Client: The target is a SAF domain-containing protein from Pseudomonadota: MKTAWQALGQVDYAVKSSEQGNLKFRRSLYFVKDLQPGDLITPDAVRSVRPAFGLAPKYLASILGCRLVQPVTYGCPVTWEVLDKTAG

The starting binder is a nanobody: QVQLVETGGGLVQAGGSLRLSCAASGSTSSIRKYGWFRQAPGKEREFVATIRWRSGEAYYADSVKGRFTISRDNGKNMVYLQMHSLKPEDTAIYYCAAIEEPYDYYSPPTIYWGQGTQVTVSS

Co-folded model of the target and the binder:
């Protein structure tokens, strides 16, 4: 390797750090109850857990009080498409 | 755009109480909900409480239910968090959030954040 690899070592760490954006290590919102269309999303129905395949946790306040437009089951990620955002 | 300024943070002994305030200014007519989030050192920002602006309907994280009360004063564009029975694990920076009605149905809502106010609960 060229003598510049020490500086590239810092670049290598930066590249590895950018890979830290891997969604499997970040939290998102998941249903922890089975719910039916028309059911209200309450705090006990949703948890912030890994991985980040659902809505970011910052949206928890946004979705509380919304109603579902389709059935969901325990373990499903929360997505905008299953929610009636107009209920909010 | 919306600006949020939190006040009322400070140092308090375990078992004590604090009241946080959030003053909202700017283009607030499109804000549907306000909320409080908190972030402890080394942890992710977590939901605390939310309130629908018009109705006053409120929701709380399990960890604060029964101890914290969110409220609002529509005339003053103020949101409050009354905290009782404080515990060391409540130590965090507390952020006010304003949740704007989405521009269209398919867009995520815009969330405005304040700068935060530090709450420290000593044992």
């Amino acid at each position: 390797m060229k003598t510049a690899w020490q500086a590239l070592g810092q670049v290598d760490y930066a590249v590895k750090s950018s890979e830290q954006g891997n969604l499997k290590f970040r939290r998102s919102l998941y249903f922890v109850k089975d719910l039916q269309p028309g059911d209200l999303i309450t705090p006990d129905a949703v948890r912030s857990v890994r991985p980040a395949f659902g809505l970011a946790p910052k949206y928890l306040a946004s979705i509380l009080g919304c109603r579902l437009v389709q059935p969901v089951t325990y373990g499903c990620p929360v997505t905008w498409e299953v929610l009636d955002k107009t209920a909010g | 755009q919306v600006q949020l300024v939190e006040t009322g943070g400070g140092l308090v002994q375990a078992g004590g109480s604090l009241r946080l305030s959030c003053a909202a200014s700017g283009s607030t007519s499109s804000i549907r909900k306000y909320g409080w989030f908190r972030q402890a050192p080394g942890k992710e920002r977590e939901f605390v409480a939310t309130i629908r602006w018009r109705s006053g309907e409120a929701y709380y994280a399990d960890s604060v239910k029964g101890r914290f009360t969110i409220s609002r004063d529509n005339g003053k564009n103020m949101v409050y968090l009354q905290m009782h029975s404080l515990k060391p694990e409540d130590t965090a920076i507390y952020y006010c959030a304003a949740i704007e009605e989405p521009y269209d149905y398919y867009s995520p809502p815009t969330i405005y954040w304040g700068q935060g106010t530090q709450v420290t609960v000593s044992s």

Where do they meet?

Consultant: The binder covers the target's Pro57–Ile63 helix, nearby Pro43, Leu64 and Trp80, and the Leu83–Gly88 tail. Numbering is sequential along each chain, not an antibody scheme. All structures and binding changes here are computed, not measured.

Client: Each round mutates the template, the best design so far. What about Y105D? Binder Tyr105 touches target Thr86 and hydrogen-bonds to Leu83's backbone, while its own backbone bonds to Lys85.

Consultant: It ranks far lower, with no reliable binding pose. Aspartate may be repelled by target Asp84, besides offering less surface for packing.

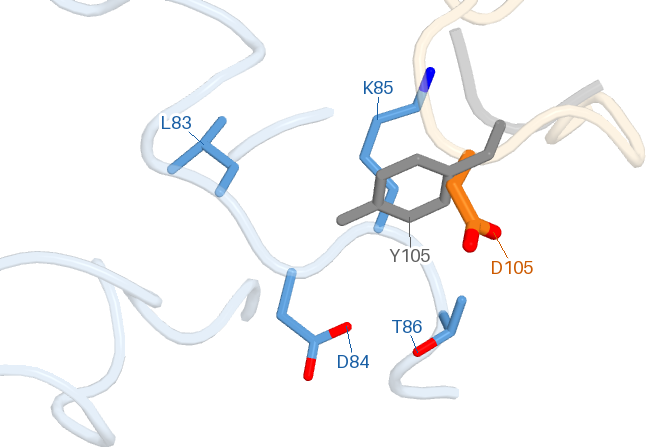
Y105D beside target Leu83 to Thr86, with the old side chain gray, the new one orange and target residues blue. The close-ups each come from a single predicted structure, whose polar contacts are dashed; the text counts only contacts that most of the models share.

Client: And K33L? Binder Lys33, in CDR1, hydrogen-bonds to the target backbone at Ala61, Ser62 and Leu64.

Consultant: This is predicted to impair binding severely, and no dependable pose emerges. Lysine probably caps exposed carbonyls at the helix's end, which leucine's side chain cannot do.

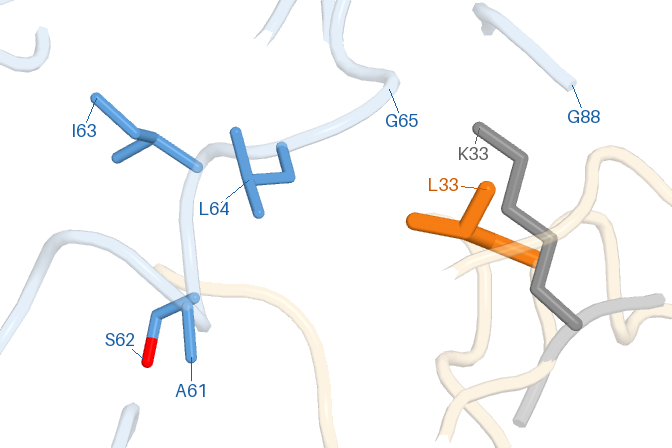
K33L near target Ala61, Ser62 and Leu64.

Client: P108I changes a CDR3 proline resting against target Tyr59 and Trp80. How does it fare?

Consultant: It is predicted to destabilize the complex greatly, leaving the pose uncertain. Branched isoleucine may fit poorly there or alter the loop's shape.

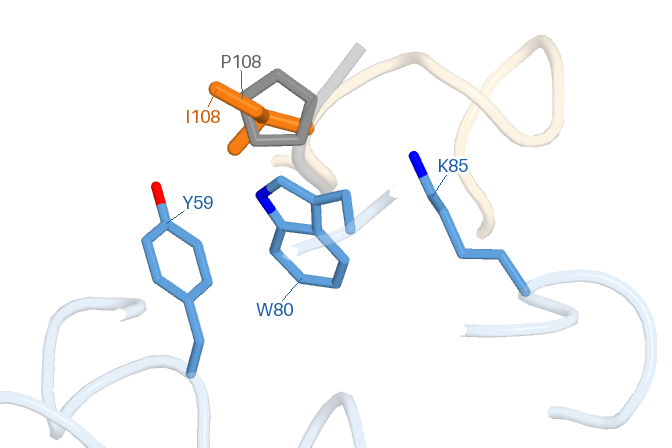
P108I, overlaid on the template's pose, near target Tyr59 and Trp80.

Client: The binder has its own Tyr59, in CDR2, lying against target Pro43, Leu64 and Gly65. What does Y59V do?

Consultant: The design ranks much lower and has no convincing pose. Valine is probably too short to cover the patch that the ring spans.

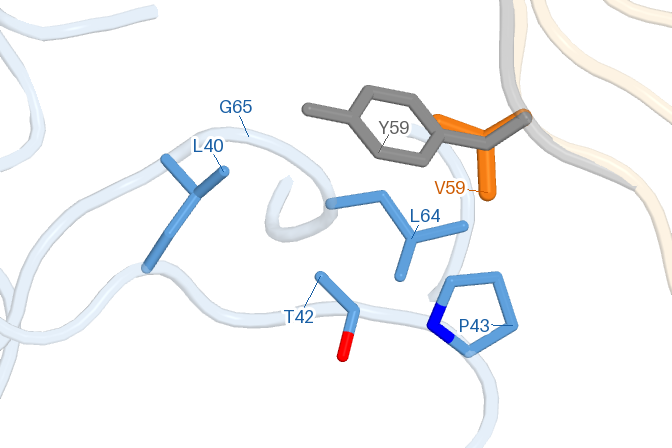
Y59V, overlaid on the template's pose, near target Pro43, Leu64 and Gly65.

Client: Back at binder Pro108, against target Tyr59 and Trp80, what about P108D?

Consultant: Predicted binding is badly impaired, with no trustworthy pose. A short, charged side chain may be costly to bury beside those aromatic rings.

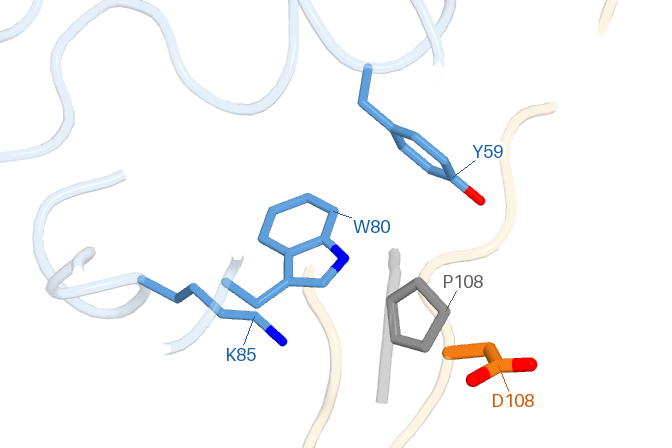
P108D, overlaid on the template's pose, near target Tyr59 and Trp80.

Client: Next come T50S, R52K, S107K and I111V together. Binder Thr50 touches target Ala61 and Leu64, and Ile111 touches target Lys58 and Tyr59. Binder Arg52 bonds to the tail's backbone at Ala87 and Gly88, and Ser107's backbone bonds to target Lys85.

Consultant: The set ranks far below the template and cannot be placed reliably. Trimming several contact residues may loosen the fit, but no single mutation can be blamed.

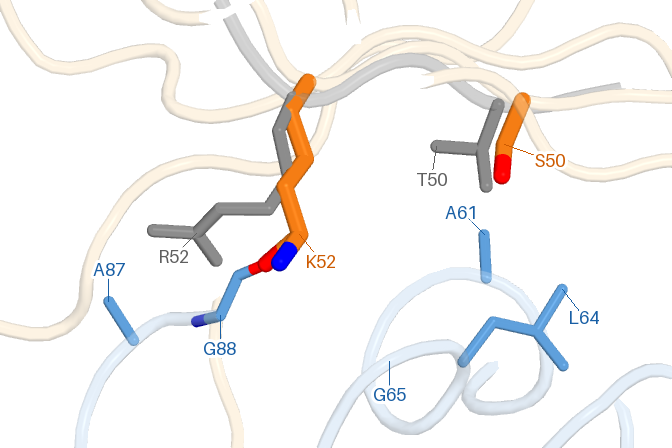
R52K and T50S near target Ala61, Leu64, Ala87 and Gly88.

Client: What about P102F? Binder Pro102 leans on target Lys85.

Consultant: It ranks lower. Phenylalanine keeps Lys85 and reaches target Trp80, but binder Arg32, Tyr105 and Ser107 each lose a hydrogen bond to the tail. The extra packing apparently fails to repay that loss.

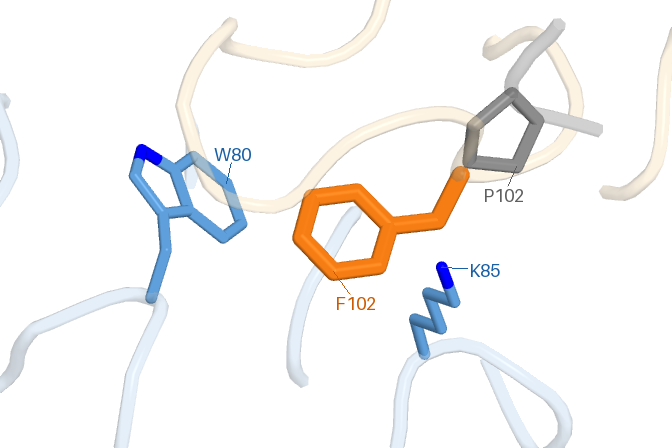
P102F beside target Trp80 and Lys85.

Client: Now T50V, E101F, Y105N and P108R. Binder Thr50 meets target Ala61 and Leu64, Glu101 has no steady contact, Tyr105 holds the tail, and Pro108 meets target Tyr59 and Trp80.

Consultant: This combination is predicted to stabilize the complex, and all four enter the template. Val50 keeps threonine's contacts, while Phe101 reaches target Ser62 and Gly88. Asn105 retains only the backbone bond to Lys85, and Arg108 only the Trp80 contact. Binder Ile99 gains target Ala61, and Pro109 trades target Tyr59 for Ser62. New packing at position 101 may help, though its effect is not isolated.

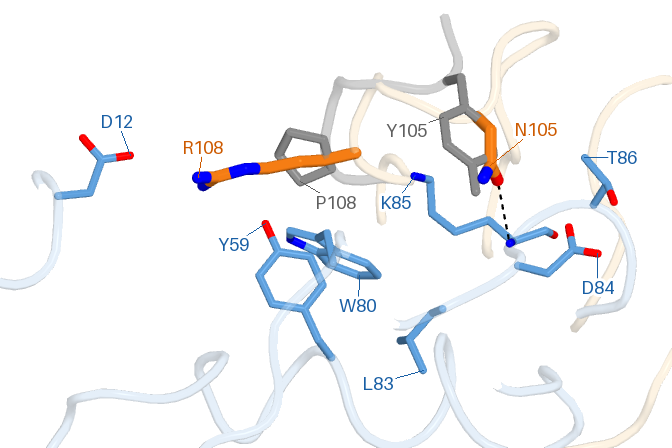
Y105N and P108R near target Tyr59, Trp80, Asp84 and Lys85.

Client: What of V50F, Y59L, I99S and F101Y? On the target, binder Val50 touches Ala61 and Leu64, Tyr59 covers the Pro43 patch, Ile99 meets Ala61 and Ser62, and Phe101 meets Ser62 and Gly88.

Consultant: They rank far lower, without a credible pose. Crowding at position 50 or lost packing at 59 and 99 could each contribute.

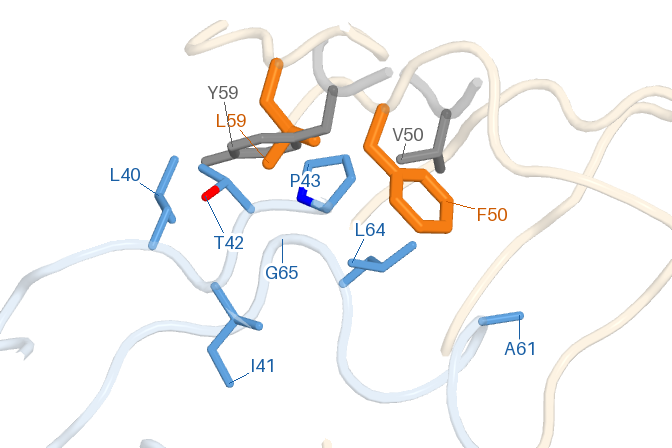
Y59L and V50F near target Pro43, Ala61 and Leu64.

Client: And K33P, at the binder lysine that bonds to target Ala61, Ser62 and Leu64?

Consultant: Strong destabilization is predicted, and the pose is unresolved. Proline cannot donate those hydrogen bonds and may also distort CDR1.

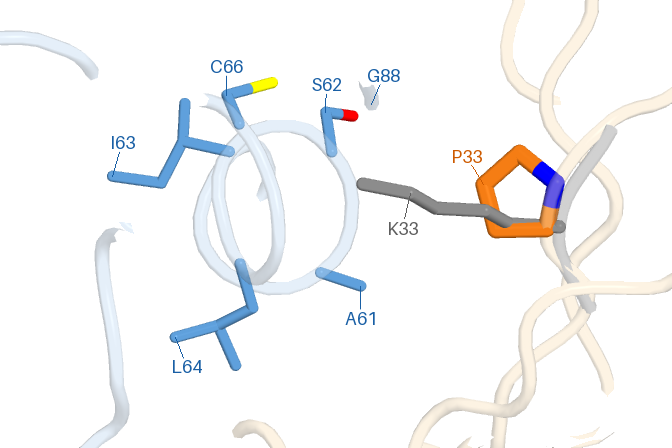
K33P, overlaid on the template's pose, near target Ala61, Ser62 and Leu64.

Client: F101L replaces the binder ring touching target Ser62 and Gly88. What happens?

Consultant: It is predicted to improve binding and joins the template. Leu101 contacts target Lys85 and Gly88, and binder Asn105 now touches and hydrogen-bonds to target Asp84. The smaller hydrophobic residue may let CDR3 settle against the tail.

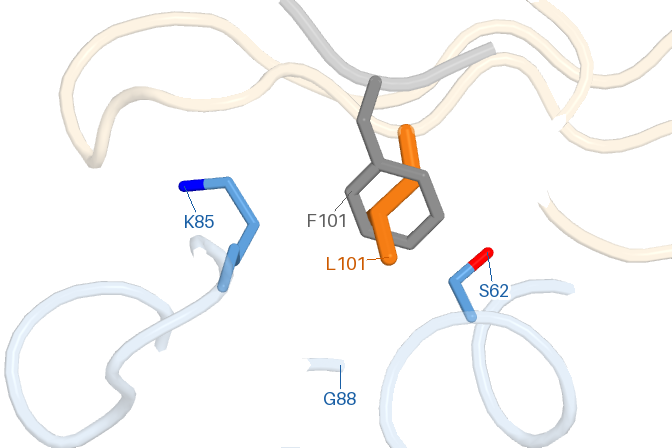
F101L among target Ser62, Lys85 and Gly88.

Client: Consider R32M, R52K, Y59F and P109A. Both binder arginines bond to the tail's backbone, Tyr59 covers the Pro43 patch, and Pro109 touches target Ser62, Trp80 and Lys85.

Consultant: That round ranks much lower. Met32 only touches target Gly88, and Lys52 touches it too but bonds to Gly65's backbone. Phe59 adds target Leu40, while Ala109 meets target Tyr59 and Trp80. Despite some gains elsewhere, binder Lys33 loses its bond to Ala61, and Asn105 its bond to Asp84. A disrupted hydrogen-bond network is a plausible cause.

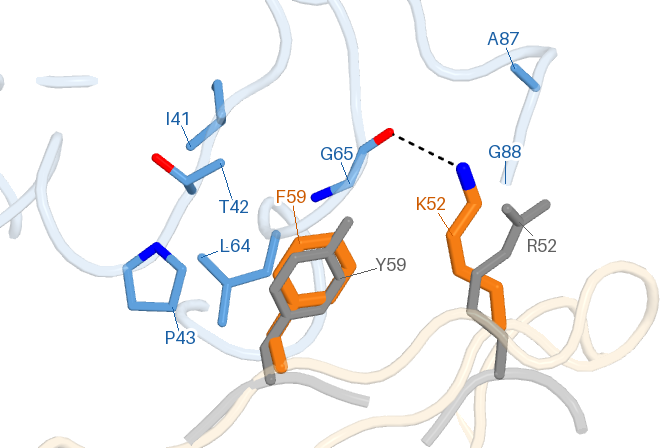
Y59F and R52K near target Pro43, Gly65, Ala87 and Gly88.

Client: What about Y59F alone, where the binder's tyrosine lies on target Pro43, Leu64 and Gly65?

Consultant: It is predicted to impair binding. Phenylalanine keeps all three contacts, and binder Asp62 even regains a salt bridge to target Arg47, so the contacts do not explain the result.

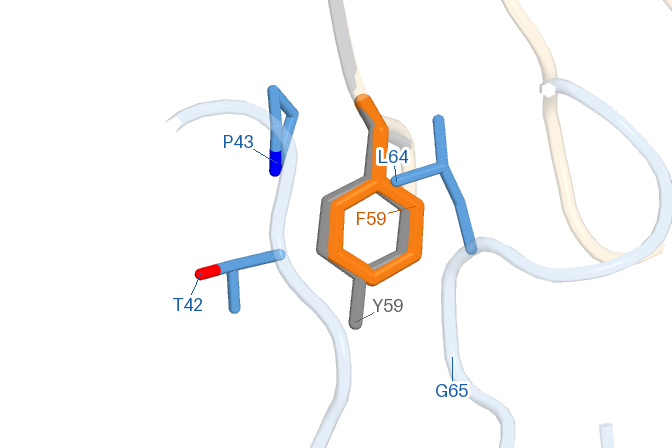
Y59F, with the template overlaid on the new pose, near target Pro43, Leu64 and Gly65.

Client: How about V50R, Y59I, L101Q and P102Q? Binder Val50 and Tyr59 both touch target Leu64 and its surroundings, while Leu101 and Pro102 lie against the tail at Lys85.

Consultant: The ranking falls steeply, and no clear pose remains. Putting polar groups at packing positions while removing a ring probably hurts, though the effects cannot be separated.

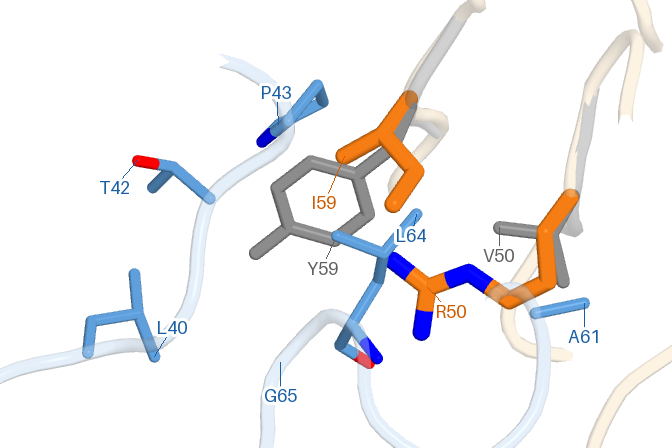
Y59I and V50R, overlaid on the template's pose, near target Pro43, Ala61 and Leu64.

Client: And K33T, Y59H, I99R and L101K? Binder Lys33 bonds to the helix's end, Tyr59 covers the Pro43 patch, Ile99 touches target Ala61 and Ser62, and Leu101 touches target Lys85 and Gly88.

Consultant: Together they are predicted to destabilize the complex markedly, with no reliable placement. Threonine may fall short of the carbonyls, and the added positive charges may be unwelcome near target Lys85.

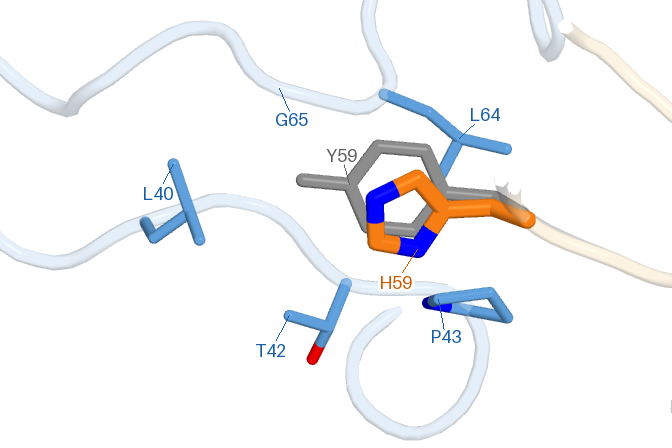
Y59H, overlaid on the template's pose, near target Pro43, Leu64 and Gly65.

Client: What does K33R do, given binder Lys33's bonds to the backbone of target Ala61, Ser62 and Leu64?

Consultant: It ranks higher and is kept. Arg33 bonds to the backbone of Ala61, Leu64 and Gly88, so its longer, forked side chain may tie helix and tail together. Binder Arg32 takes over the bond to target Ala87 from Arg52, and packing on the tail grows, while Val50 loses target Leu64 and Ile99 loses Ser62.

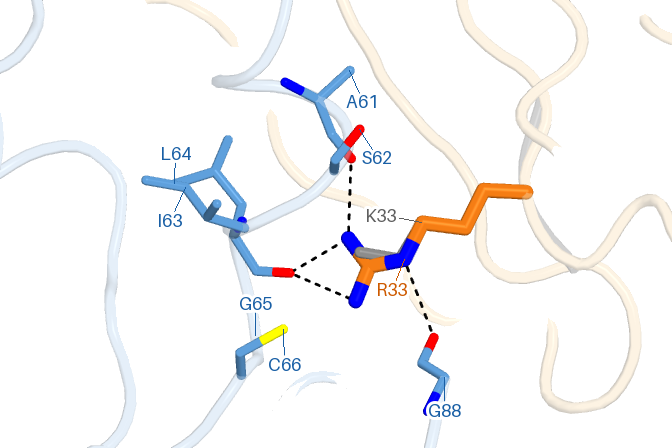
K33R near target Ala61, Ser62, Leu64 and Gly88.

Client: Which design is best overall?

Consultant: The one carrying K33R, T50V, E101L, Y105N and P108R, which ranks far above the start and has a confidently predicted interface: QVQLVETGGGLVQAGGSLRLSCAASGSTSSIRRYGWFRQAPGKEREFVAVIRWRSGEAYYADSVKGRFTISRDNGKNMVYLQMHSLKPEDTAIYYCAAIELPYDNYSRPTIYWGQGTQVTVSS

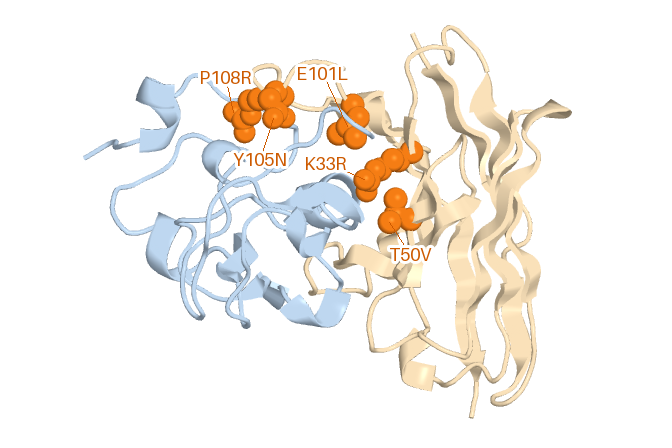
The final complex, with the target pale blue, the binder pale orange and side chains that differ from the start as orange spheres.

Client: So what does this target want from a binder?

Consultant: The predictions favor long hydrogen-bond donors facing its exposed backbone: arginines at binder positions 32, 33 and 52, with the clearest evidence at 33. Around the helix they favor hydrophobic packing from binder Phe37, Phe47, Val50, Ile99, Pro109 and Ile111, although none is tested alone. They prefer tyrosine at binder position 59, and along the tail leucine over phenylalanine at 101 and proline at 102, with Asn105 and Ser107's backbone supplying hydrogen bonds.

They disfavor leucine or proline at 33, aspartate at 105 or 108, isoleucine at 108, and extra bulk that costs hydrogen bonds to the tail.